Designing an antibody Fv against a LuxR family transcriptional regulator

The target, a LuxR family regulator from Roseobacteraceae: MPARSIALVIDAATETLGPVLTALEENGMTVLIAVRPWRDGENESELVEEFGLTQREAEVLVWLSRGKTNRDIADILELSARTVNKHLETVFQKMGADDRTSAAVMADRVLQPLSQ

The starting antibody Fv: VH: DVQLQESGPSLVKPSQTLSLTCSVTGDSITSSDWSWIRKFPGNRLEYMGYVLKDGDTYYNPSLKSRISITRDTSKNQYYLDLNSVTTEDTATYYCANDSDFYWGQGTLVTVSA VL: DIVLTQSPATLSVTPGNSVSLSCRASQSVEDLLHWYQQKSHESPRLLIKYADILQSGIPSRFRGRGRGTRFRLSINSVETEDFGMYFCQQFYGYHDTFGGGTKLEIK

This is the structural model for those sequences.
Amino acid sequence: MPARSIALVIDAATETLGPVLTALEENGMTVLIAVRPWRDGENESELVEEFGLTQREAEVLVWLSRGKTNRDIADILELSARTVNKHLETVFQKMGADDRTSAAVMADRVLQPLSQ
Amino acid sequence: DVQLQESGPSLVKPSQTLSLTCSVTGDSITSSDWSWIRKFPGNRLEYMGYVLKDGDTYYNPSLKSRISITRDTSKNQYYLDLNSVTTEDTATYYCANDSDFYWGQGTLVTVSA
Amino acid sequence: DIVLTQSPATLSVTPGNSVSLSCRASQSVEDLLHWYQQKSHESPRLLIKYADILQSGIPSRFRGRGRGTRFRLSINSVETEDFGMYFCQQFYGYHDTFGGGTKLEIK
Repeated sequence: MPARSIALVIDAATETLGPVLTALEENGMTVLIAVRPWRDGENESELVEEFGLTQREAEVLVWLSRGKTNRDIADILELSARTVNKHLETVFQKMGADDRTSAAVMADRVLQPLSQ
Repeated sequence: DVQLQESGPSLVKPSQTLSLTCSVTGDSITSSDWSWIRKFPGNRLEYMGYVLKDGDTYYNPSLKSRISITRDTSKNQYYLDLNSVTTEDTATYYCANDSDFYWGQGTLVTVSA
Repeated sequence: DIVLTQSPATLSVTPGNSVSLSCRASQSVEDLLHWYQQKSHESPRLLIKYADILQSGIPSRFRGRGRGTRFRLSINSVETEDFGMYFCQQFYGYHDTFGGGTKLEIK
């Protein structure tokens, strides 16, 4: 009988893959894994495409989704706090988000494979 | 050192446009964010709006139909225009640098017939 | 708008005593809050930035604390030059607001 094989293409830094691999192996599958290194800018490009953001707006949103404060984001991106605030206003409008929390959740769903 | 100086009329009639100039010395206005703030009689402060270093503006929603903030980078000045003033617009007007927190001396503008 | 409520409205103190001024925000502003002093016929002067960072040139008797919705400005051993108005300002929202102020006056 021919062996069944499945190929996975994953980004690096996923920590939830282990249970999936175990389940596949228990069902007689050979698992082939191709790992792509996580790179800066890939998170931003998914947000740009999904929400119609500019690159800078997406950069702000990535850090927001990671729980950073506006001051932290301003420091990280070398922007003034008011520039961060302005970007967030536009980001929320483009996303249709009501507030910071919903914007962070919406971004997290796009950036994590489990939140499809 | 950065210095800011407001200039413009001290008396404006109702329904006219209040126009103020902020002259900046000691730094380029393209290197910081700049704002207009006013203090009413009774010590209430109101943030009116700002211009960012990239030239984008933000206006207080309570003023958004009447306010314009512009700048002239060649003169190192930025401006406040407030249309259709009433006596409730009587206040001391300040220009300010939002990066280093320098404020001008303020100019009292009285709106009366 | 984010409302900042300052209390007390007026605080009378004998020089040499210590005081604490309150600023409460209607929602979290993180640490994006400044404290200003304004004396009669002067422009506001920044005392404390980002809730707890003392501005250069401000005496160390001034101290800021707080995060989120509750902030305090302390003045240890008030001097006669400290009398005047004190304002908190938030810049967390894309529309800044000020508190109504606390007047610090001689007892």

The site is mostly helical, comprising Asn70, Arg71, Ala81, Arg82, Thr83, Asn85, Lys86, Glu89 and Arg100, with Thr69 and Ser80 in loops. Antibody residues are marked HC (heavy chain) or LC (light chain), and unmarked residues belong to the target. Numbering runs sequentially along each chain, without an antibody numbering scheme.

All structures and outcomes here are a model's predictions, plausible but not checked by experiment. Each trial adds mutations to the baseline, the best design so far, and is compared with it.

1. The first trial is HC Tyr50→Glu + HC Asp56→Val + LC Glu30→His. HC Tyr50 rests against Arg82, and HC Asp56 forms a salt bridge with Lys86. LC Glu30 touches Thr69, hydrogen-bonds to the Asn70 backbone and pairs with Arg100. The combination is expected to hurt, so the starting design stays. The model cannot place the variant reliably. Losing charge pairs and a packing surface together may be responsible, but the effects cannot be separated.

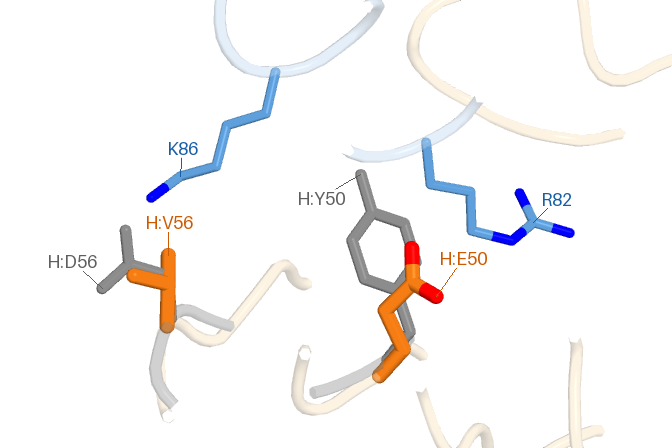
HC Tyr50→Glu + HC Asp56→Val on the baseline's pose near Arg82 and Lys86, with old side chains gray, new ones orange and target residues blue. These views use one predicted model apiece and draw its polar contacts as dashes; the text goes by what most predictions agree on, which may be fewer bonds.

2. Next comes LC Glu30→Met + LC Tyr92→Gln. The glutamate contacts Thr69, Asn70 and Arg100, while the tyrosine only grazes Asn70, Asn85 and Arg100. Predicted binding is about unchanged, and the baseline stands. The variant's pose is uncertain, so this is only tentative evidence that the salt bridge to Arg100 is dispensable.

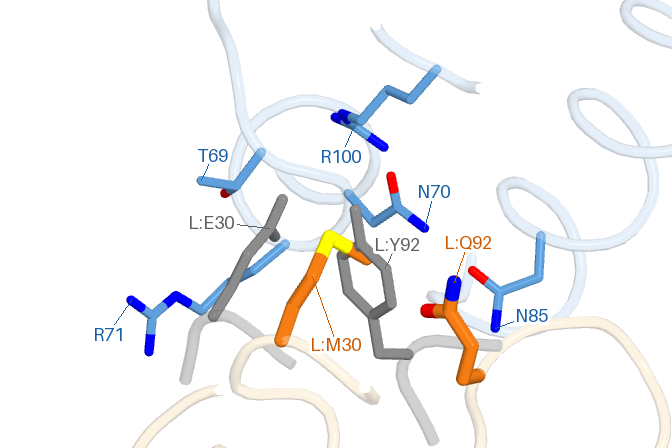
LC Glu30→Met + LC Tyr92→Gln, with Thr69, Asn70, Arg71, Asn85 and Arg100.

3. In HC Asp33→Gln + LC Glu30→Leu, the mutations replace an aspartate hydrogen-bonded to Ser80 and the glutamate paired with Arg100. This variant is less likely to bind, by the model, and is dropped. No dependable pose emerges. Since another hydrophobic residue at LC 30 is tolerated in trial 2, suspicion leans toward HC 33, where a longer, neutral side chain may meet Ser80 poorly.

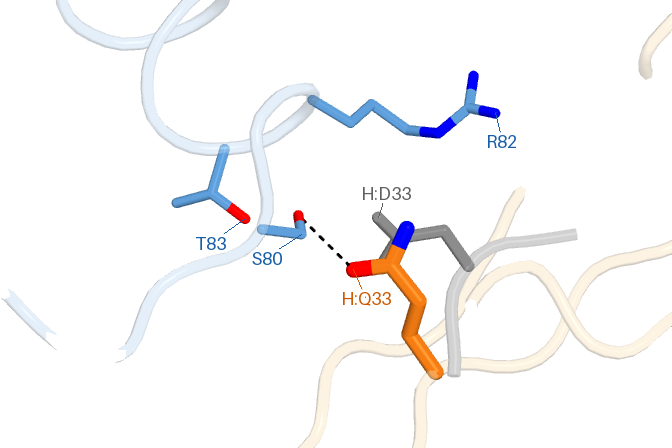
HC Asp33→Gln, with Ser80, Arg82 and Thr83.

4. HC Tyr50→Asp + LC Leu32→Val shortens side chains that lie against Arg82 and Arg71, respectively. The pair is predicted to weaken binding and is not kept. Again the antibody's placement is unresolved. An acid near an arginine looks attractive, but HC 50 may serve better as a nonpolar surface, which would also fit trial 1.

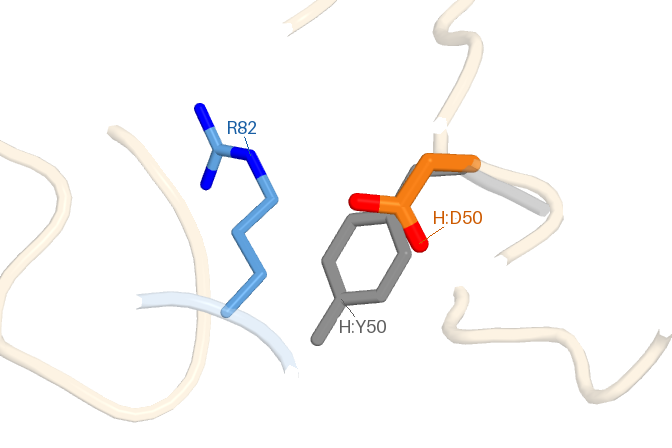
HC Tyr50→Asp on the baseline's pose, beside Arg82.

5. This trial changes the third light-chain loop with LC Phe91→Tyr + LC Tyr94→Ile. The phenylalanine sits against Ala81 and makes a backbone hydrogen bond to Asn85, and the tyrosine leans on Glu89. Together the mutations are expected to help, and both enter the baseline. LC Tyr91 keeps the old contacts and also touches and hydrogen-bonds to Arg82, while LC Ile94 still meets Glu89. HC Leu52 now touches Arg82, and LC Leu32 eases away from Arg71. Fuller enclosure of Arg82 may explain the gain, though neither mutation can be credited alone.

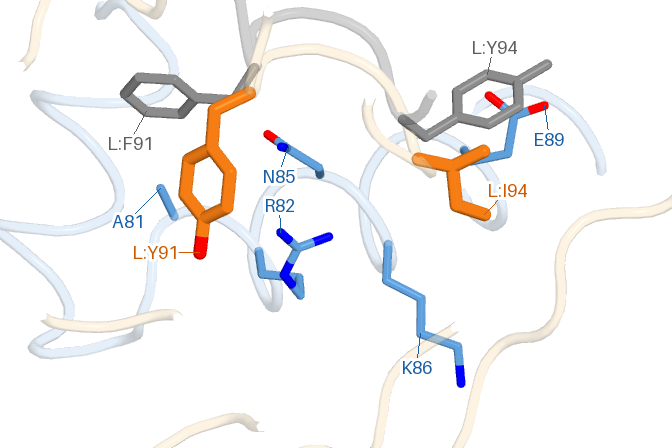
LC Phe91→Tyr + LC Tyr94→Ile, with Ala81, Arg82, Asn85, Lys86 and Glu89.

6. Both residues in LC Asp31→Gln + LC Tyr50→Thr face Arg71, the aspartate through a salt bridge and the tyrosine through packing. The model makes this variant much less likely to bind, so the baseline holds. No reliable complex is predicted. An arginine can be held by a carboxylate at its charged tip and a ring along its side, and removing both probably leaves Arg71 without a partner.

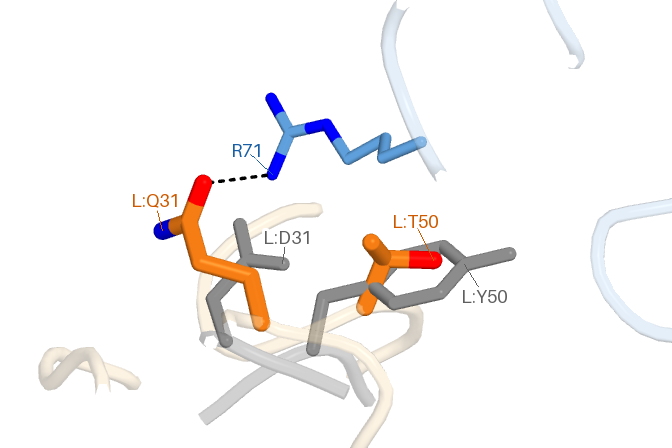
LC Asp31→Gln + LC Tyr50→Thr, beside Arg71.

7. Now consider LC Glu30→Gln + LC Leu32→Asp + LC Tyr91→Phe. The glutamate contacts Thr69, Asn70 and Arg100, the leucine merely brushes Asn70 and Arg71, and the tyrosine engages Ala81, Arg82 and Asn85. The set is predicted to strengthen binding and becomes the baseline. LC Gln30 retains the Thr69 contact and the bond to the Asn70 backbone, but loses the salt bridge. LC Phe91 gives up Arg82, and LC Tyr92 loses a backbone bond to Asn85. Meanwhile HC Asp33 settles against Arg82 and LC Ile94 against Asn85. These contacts do not clearly explain the gain. LC Asp32 makes little direct contact, but its charge may suit the nearby Arg71.

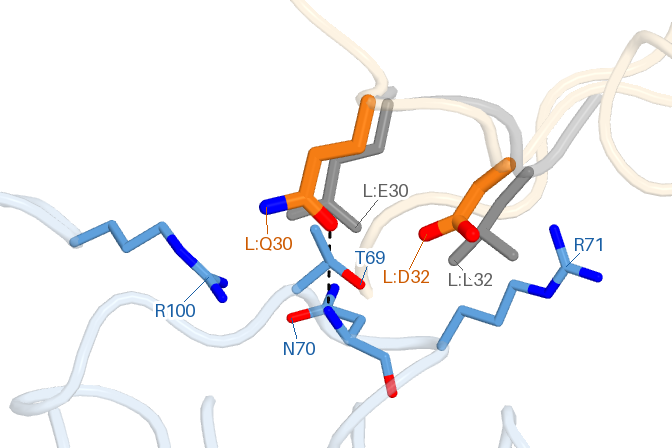
LC Glu30→Gln + LC Leu32→Asp, with Thr69, Asn70, Arg71 and Arg100.

8. HC Tyr50→Gln + LC Gln30→His replaces the ring beside Arg82 and the amide that meets Thr69 and the Asn70 backbone. A large weakening of binding is predicted, and neither mutation is retained. The model finds no trustworthy pose. As in trial 1, a polar residue at HC 50 comes with histidine at LC 30, so either could be at fault.

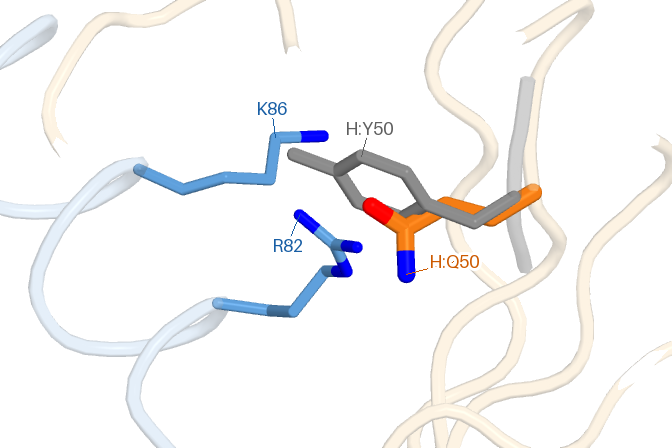
HC Tyr50→Gln on the baseline's pose, near Arg82 and Lys86.

9. With LC Asp32→Leu + LC Ile94→Leu, the residues replaced are an aspartate at the fringe of Asn70 and Arg71 and an isoleucine lying against Asn85 and Glu89. This is expected to hurt badly, and the baseline is unchanged. Yet LC Leu32 fits against Asn70 and Arg71, and LC Leu94 adds Lys86 to the old contacts. Elsewhere, HC Asp98 packs closer to Arg82 and LC Tyr92 regains its backbone bond to Asn85, while HC Asp33 slips from Arg82 and LC Tyr92 from Asn70. Added packing does not guarantee a better prediction: the lost negative charge or isoleucine's particular branching may matter more.

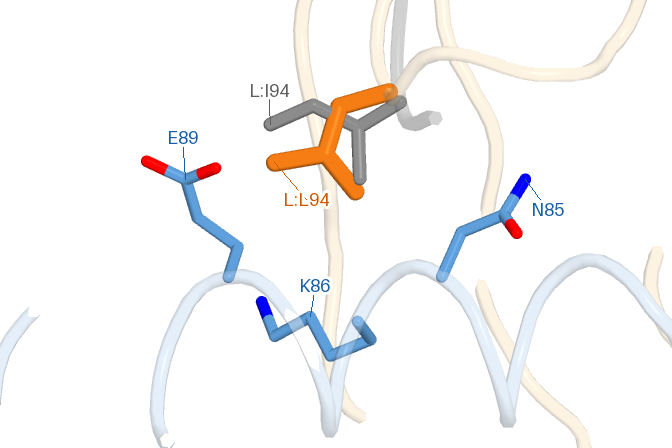
LC Ile94→Leu, with Asn85, Lys86 and Glu89.

10. The next pair is HC Asp98→Gly + LC Tyr92→Asp. HC Asp98 forms a salt bridge with Arg82, and LC Tyr92 rests on Asn70. By the model, the variant is far less likely to bind, and it is set aside. HC Gly98 hardly reaches Arg82. LC Asp92 gains a salt bridge to Arg100 and a backbone hydrogen bond to Asn70, while LC Gln30 loses its bond to Asn70. A charge pair with Arg100 seems a poor exchange for one with the closely surrounded Arg82.

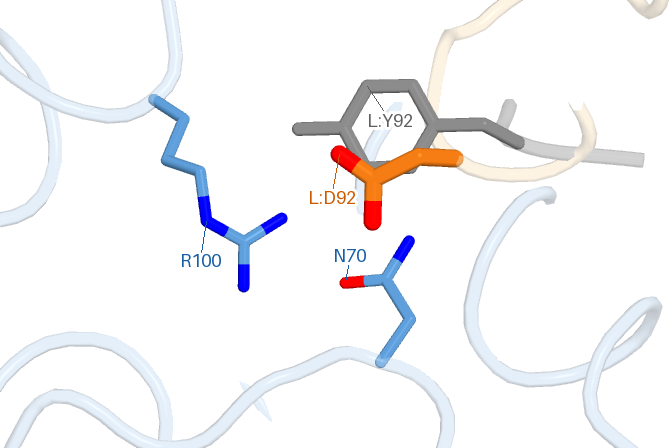
LC Tyr92→Asp, with Asn70 and Arg100.

11. HC Asp33→Thr + HC Tyr50→Asn alters residues that both touch Arg82, the aspartate also hydrogen-bonding to Ser80. Binding is predicted to weaken sharply, so the baseline stays. HC Thr33 only skims Ser80, HC Asn50 only skims Arg82, and HC Leu52 loses its contact with Arg82 too. The likely cause is a loosening of the pocket around this arginine.

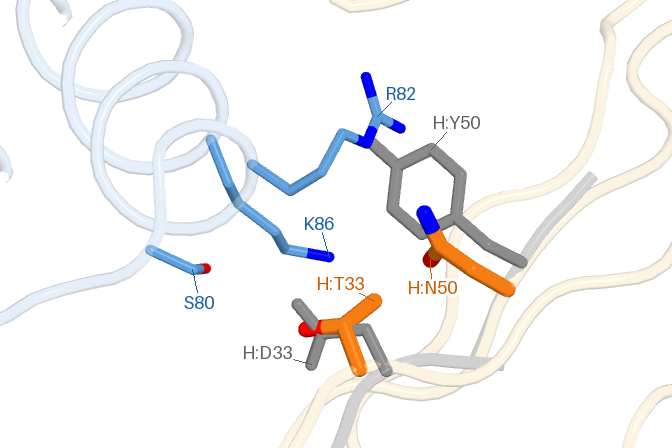
HC Asp33→Thr + HC Tyr50→Asn, with Ser80, Arg82 and Lys86.

12. This trial combines HC Asp33→Tyr + LC Tyr50→Arg + LC Asp96→Glu. HC Asp33 contacts Ser80 and Arg82, LC Tyr50 flanks Arg71, and LC Asp96 forms a salt bridge with Arg82. The mutations are expected to hurt greatly and are discarded. With the pose uncertain, the reasons are conjecture: the new tyrosine may crowd Ser80, the arginine may repel Arg71, and the glutamate may overreach despite keeping the charge.

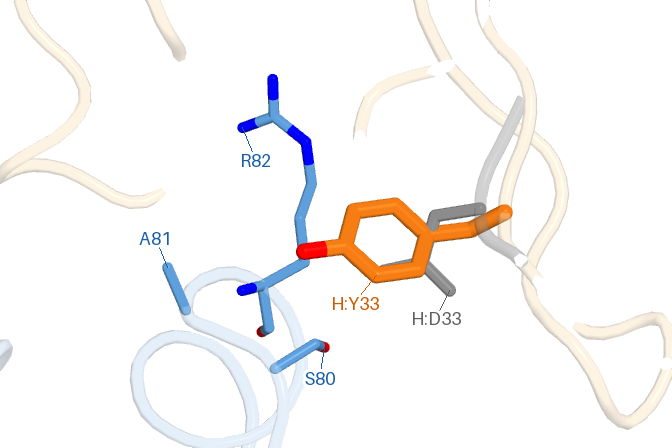
HC Asp33→Tyr on the baseline's pose, with Ser80, Ala81 and Arg82.

13. In LC Tyr92→Gln + LC Ile94→Lys, the outgoing tyrosine touches Asn70, and the isoleucine touches Asn85 and Glu89. The result is much less likely to bind, by the model, and is not carried forward. LC Gln92 makes backbone hydrogen bonds with Asn70 and Asn85. LC Lys94 lies against Glu89 without forming a salt bridge and loses Asn85. Given that LC Gln92 is tolerated in trial 2, the lysine is the likelier problem, perhaps because it brings positive charge to an already basic site.

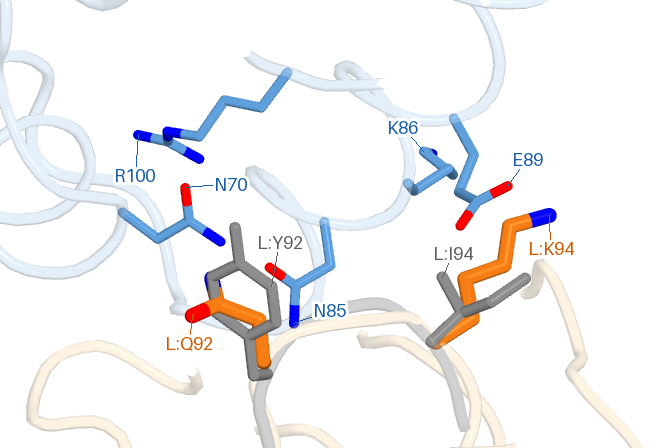
LC Tyr92→Gln + LC Ile94→Lys, with Asn70, Asn85, Lys86, Glu89 and Arg100.

14. HC Tyr50→Pro + LC Gln55→His changes the ring beside Arg82 and a residue with no persistent target contact. The model predicts stronger binding, and both mutations join the baseline. HC Pro50 still touches Arg82, while LC His55 stays clear of the target. HC Tyr58 now packs against Arg82 and hydrogen-bonds to it, and HC Asp98 adds packing to its salt bridge. Proline may keep a nonpolar surface, unlike the polar replacements tried here, while making room for HC Tyr58. An indirect contribution from the histidine cannot be excluded.

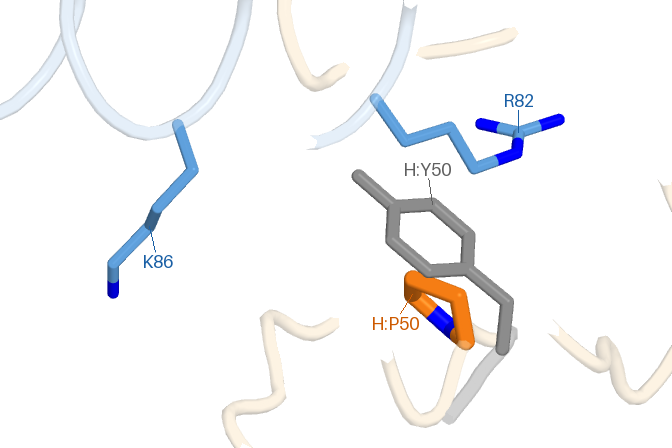
HC Tyr50→Pro, with Arg82 and Lys86.

15. Next is HC Asp56→Ser + HC Asp98→Lys + LC Tyr92→Gln. HC Asp56 now only brushes Lys86, HC Asp98 packs and pairs with Arg82, and LC Tyr92 touches Asn70. These mutations are expected to hurt severely, leaving the baseline in place. HC Ser56 remains marginal, and LC Gln92 just grazes Asn70 and Arg100. HC Lys98 makes no lasting contact, and HC Asp33 loses its packing against Arg82. Charge reversal beside Arg82 is the probable cause, in line with trial 10.

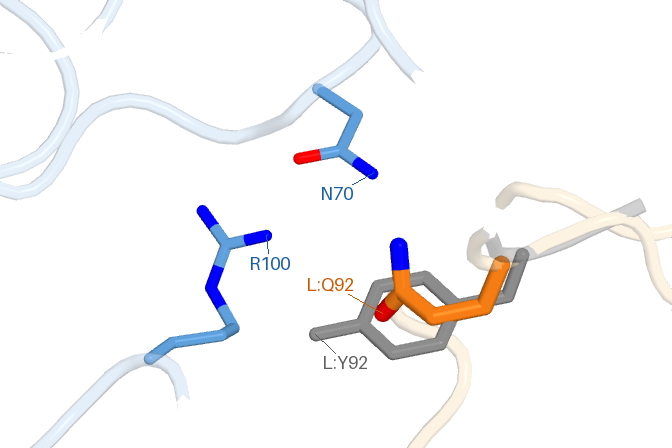
LC Tyr92→Gln, with Asn70 and Arg100.

16. LC Tyr92→Arg + LC Gly93→Ser replaces the tyrosine against Asn70 and a glycine whose backbone hydrogen-bonds to Asn85. Predicted binding weakens greatly, and the pair is dropped. LC Arg92 makes a backbone bond to Asn70 but presses against Arg100, bringing like charges together. LC Ser93 loses the bond to Asn85, and LC Gln30 loses its bond to Asn70. Repulsion may contribute, as may a loop shape that depends on glycine's flexibility.

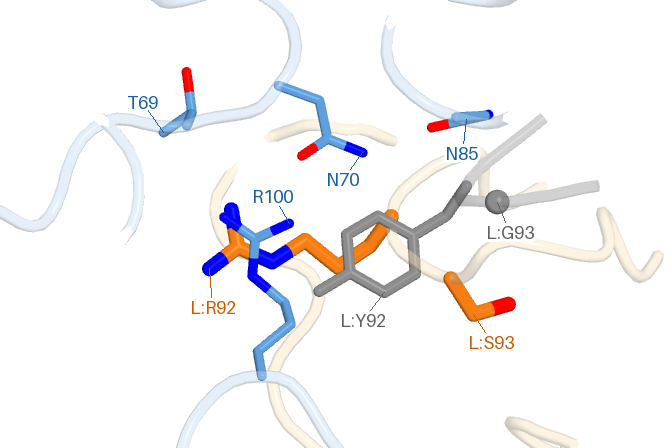
LC Tyr92→Arg + LC Gly93→Ser, with Thr69, Asn70, Asn85 and Arg100.

17. In HC Asp56→Val + HC Tyr58→Thr, the aspartate lightly touches Lys86, while the tyrosine lies against Arg82 and Lys86 and hydrogen-bonds to Arg82. The variant is far less likely to bind, by the model, so the baseline remains. HC Thr58 loses Arg82 and scarcely reaches Lys86. HC Val56 and LC Ile94 now touch Lys86, and LC Tyr92 makes a backbone bond to Asn85, but LC Gly93 and LC Ile94 lose Asn85, and HC Asp33 slips from Arg82. New packing against Lys86 apparently cannot offset a looser hold on Arg82.

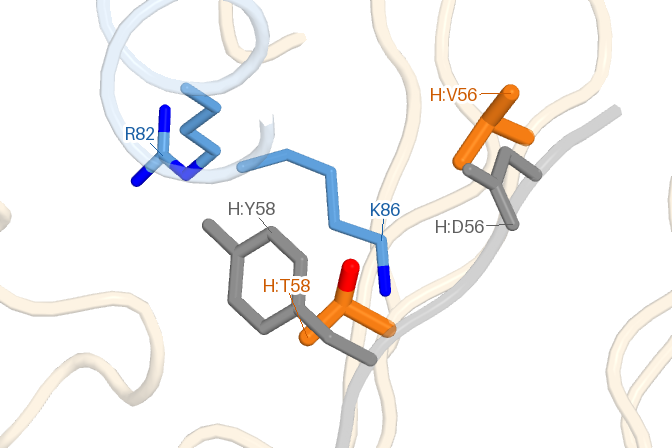
HC Asp56→Val + HC Tyr58→Thr, with Arg82 and Lys86.

The best design comes from trial 14. Relative to the start, it carries HC Tyr50→Pro + LC Glu30→Gln + LC Leu32→Asp + LC Gln55→His + LC Tyr94→Ile. It is far more likely to bind, by the model, and its interface is predicted with confidence.

Its sequences are: VH: DVQLQESGPSLVKPSQTLSLTCSVTGDSITSSDWSWIRKFPGNRLEYMGPVLKDGDTYYNPSLKSRISITRDTSKNQYYLDLNSVTTEDTATYYCANDSDFYWGQGTLVTVSA VL: DIVLTQSPATLSVTPGNSVSLSCRASQSVQDDLHWYQQKSHESPRLLIKYADILHSGIPSRFRGRGRGTRFRLSINSVETEDFGMYFCQQFYGIHDTFGGGTKLEIK

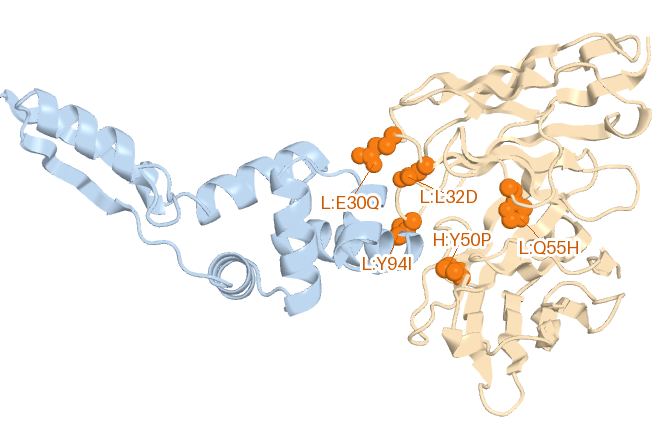
The whole final complex, with the target pale blue, the antibody pale orange and side chains that differ from the start as orange spheres.

What does this target want from a binder? Above all, the predictions favor enclosing Arg82. HC Asp98 and LC Asp96 supply salt bridges, HC Tyr47 and HC Tyr58 supply rings and hydrogen bonds, and HC Pro50 and HC Leu52 supply nonpolar surface. HC Asp33 borders this pocket and bonds to Ser80. Arg71 appears to want a similar mix of acid and ring, provided by LC Asp31 and LC Tyr50, with LC Asp32 nearby.

The favored design also has LC Phe91 against Ala81, backbone bonds from LC Phe91 and LC Gly93 to Asn85, and the branched, nonpolar LC Ile94 against Asn85 and Glu89. LC Gln30 and LC Tyr92 cover Thr69 and Asn70, and the HC Thr57 backbone bonds to Lys86. A salt bridge to Arg100 seems optional.

The predictions disfavor adding lysine or arginine facing this basic site, putting polar side chains at HC 50, and removing the aspartates or HC Tyr58 around Arg82, even in exchange for contacts elsewhere. Since every trial combines mutations, these preferences for individual positions remain inferences.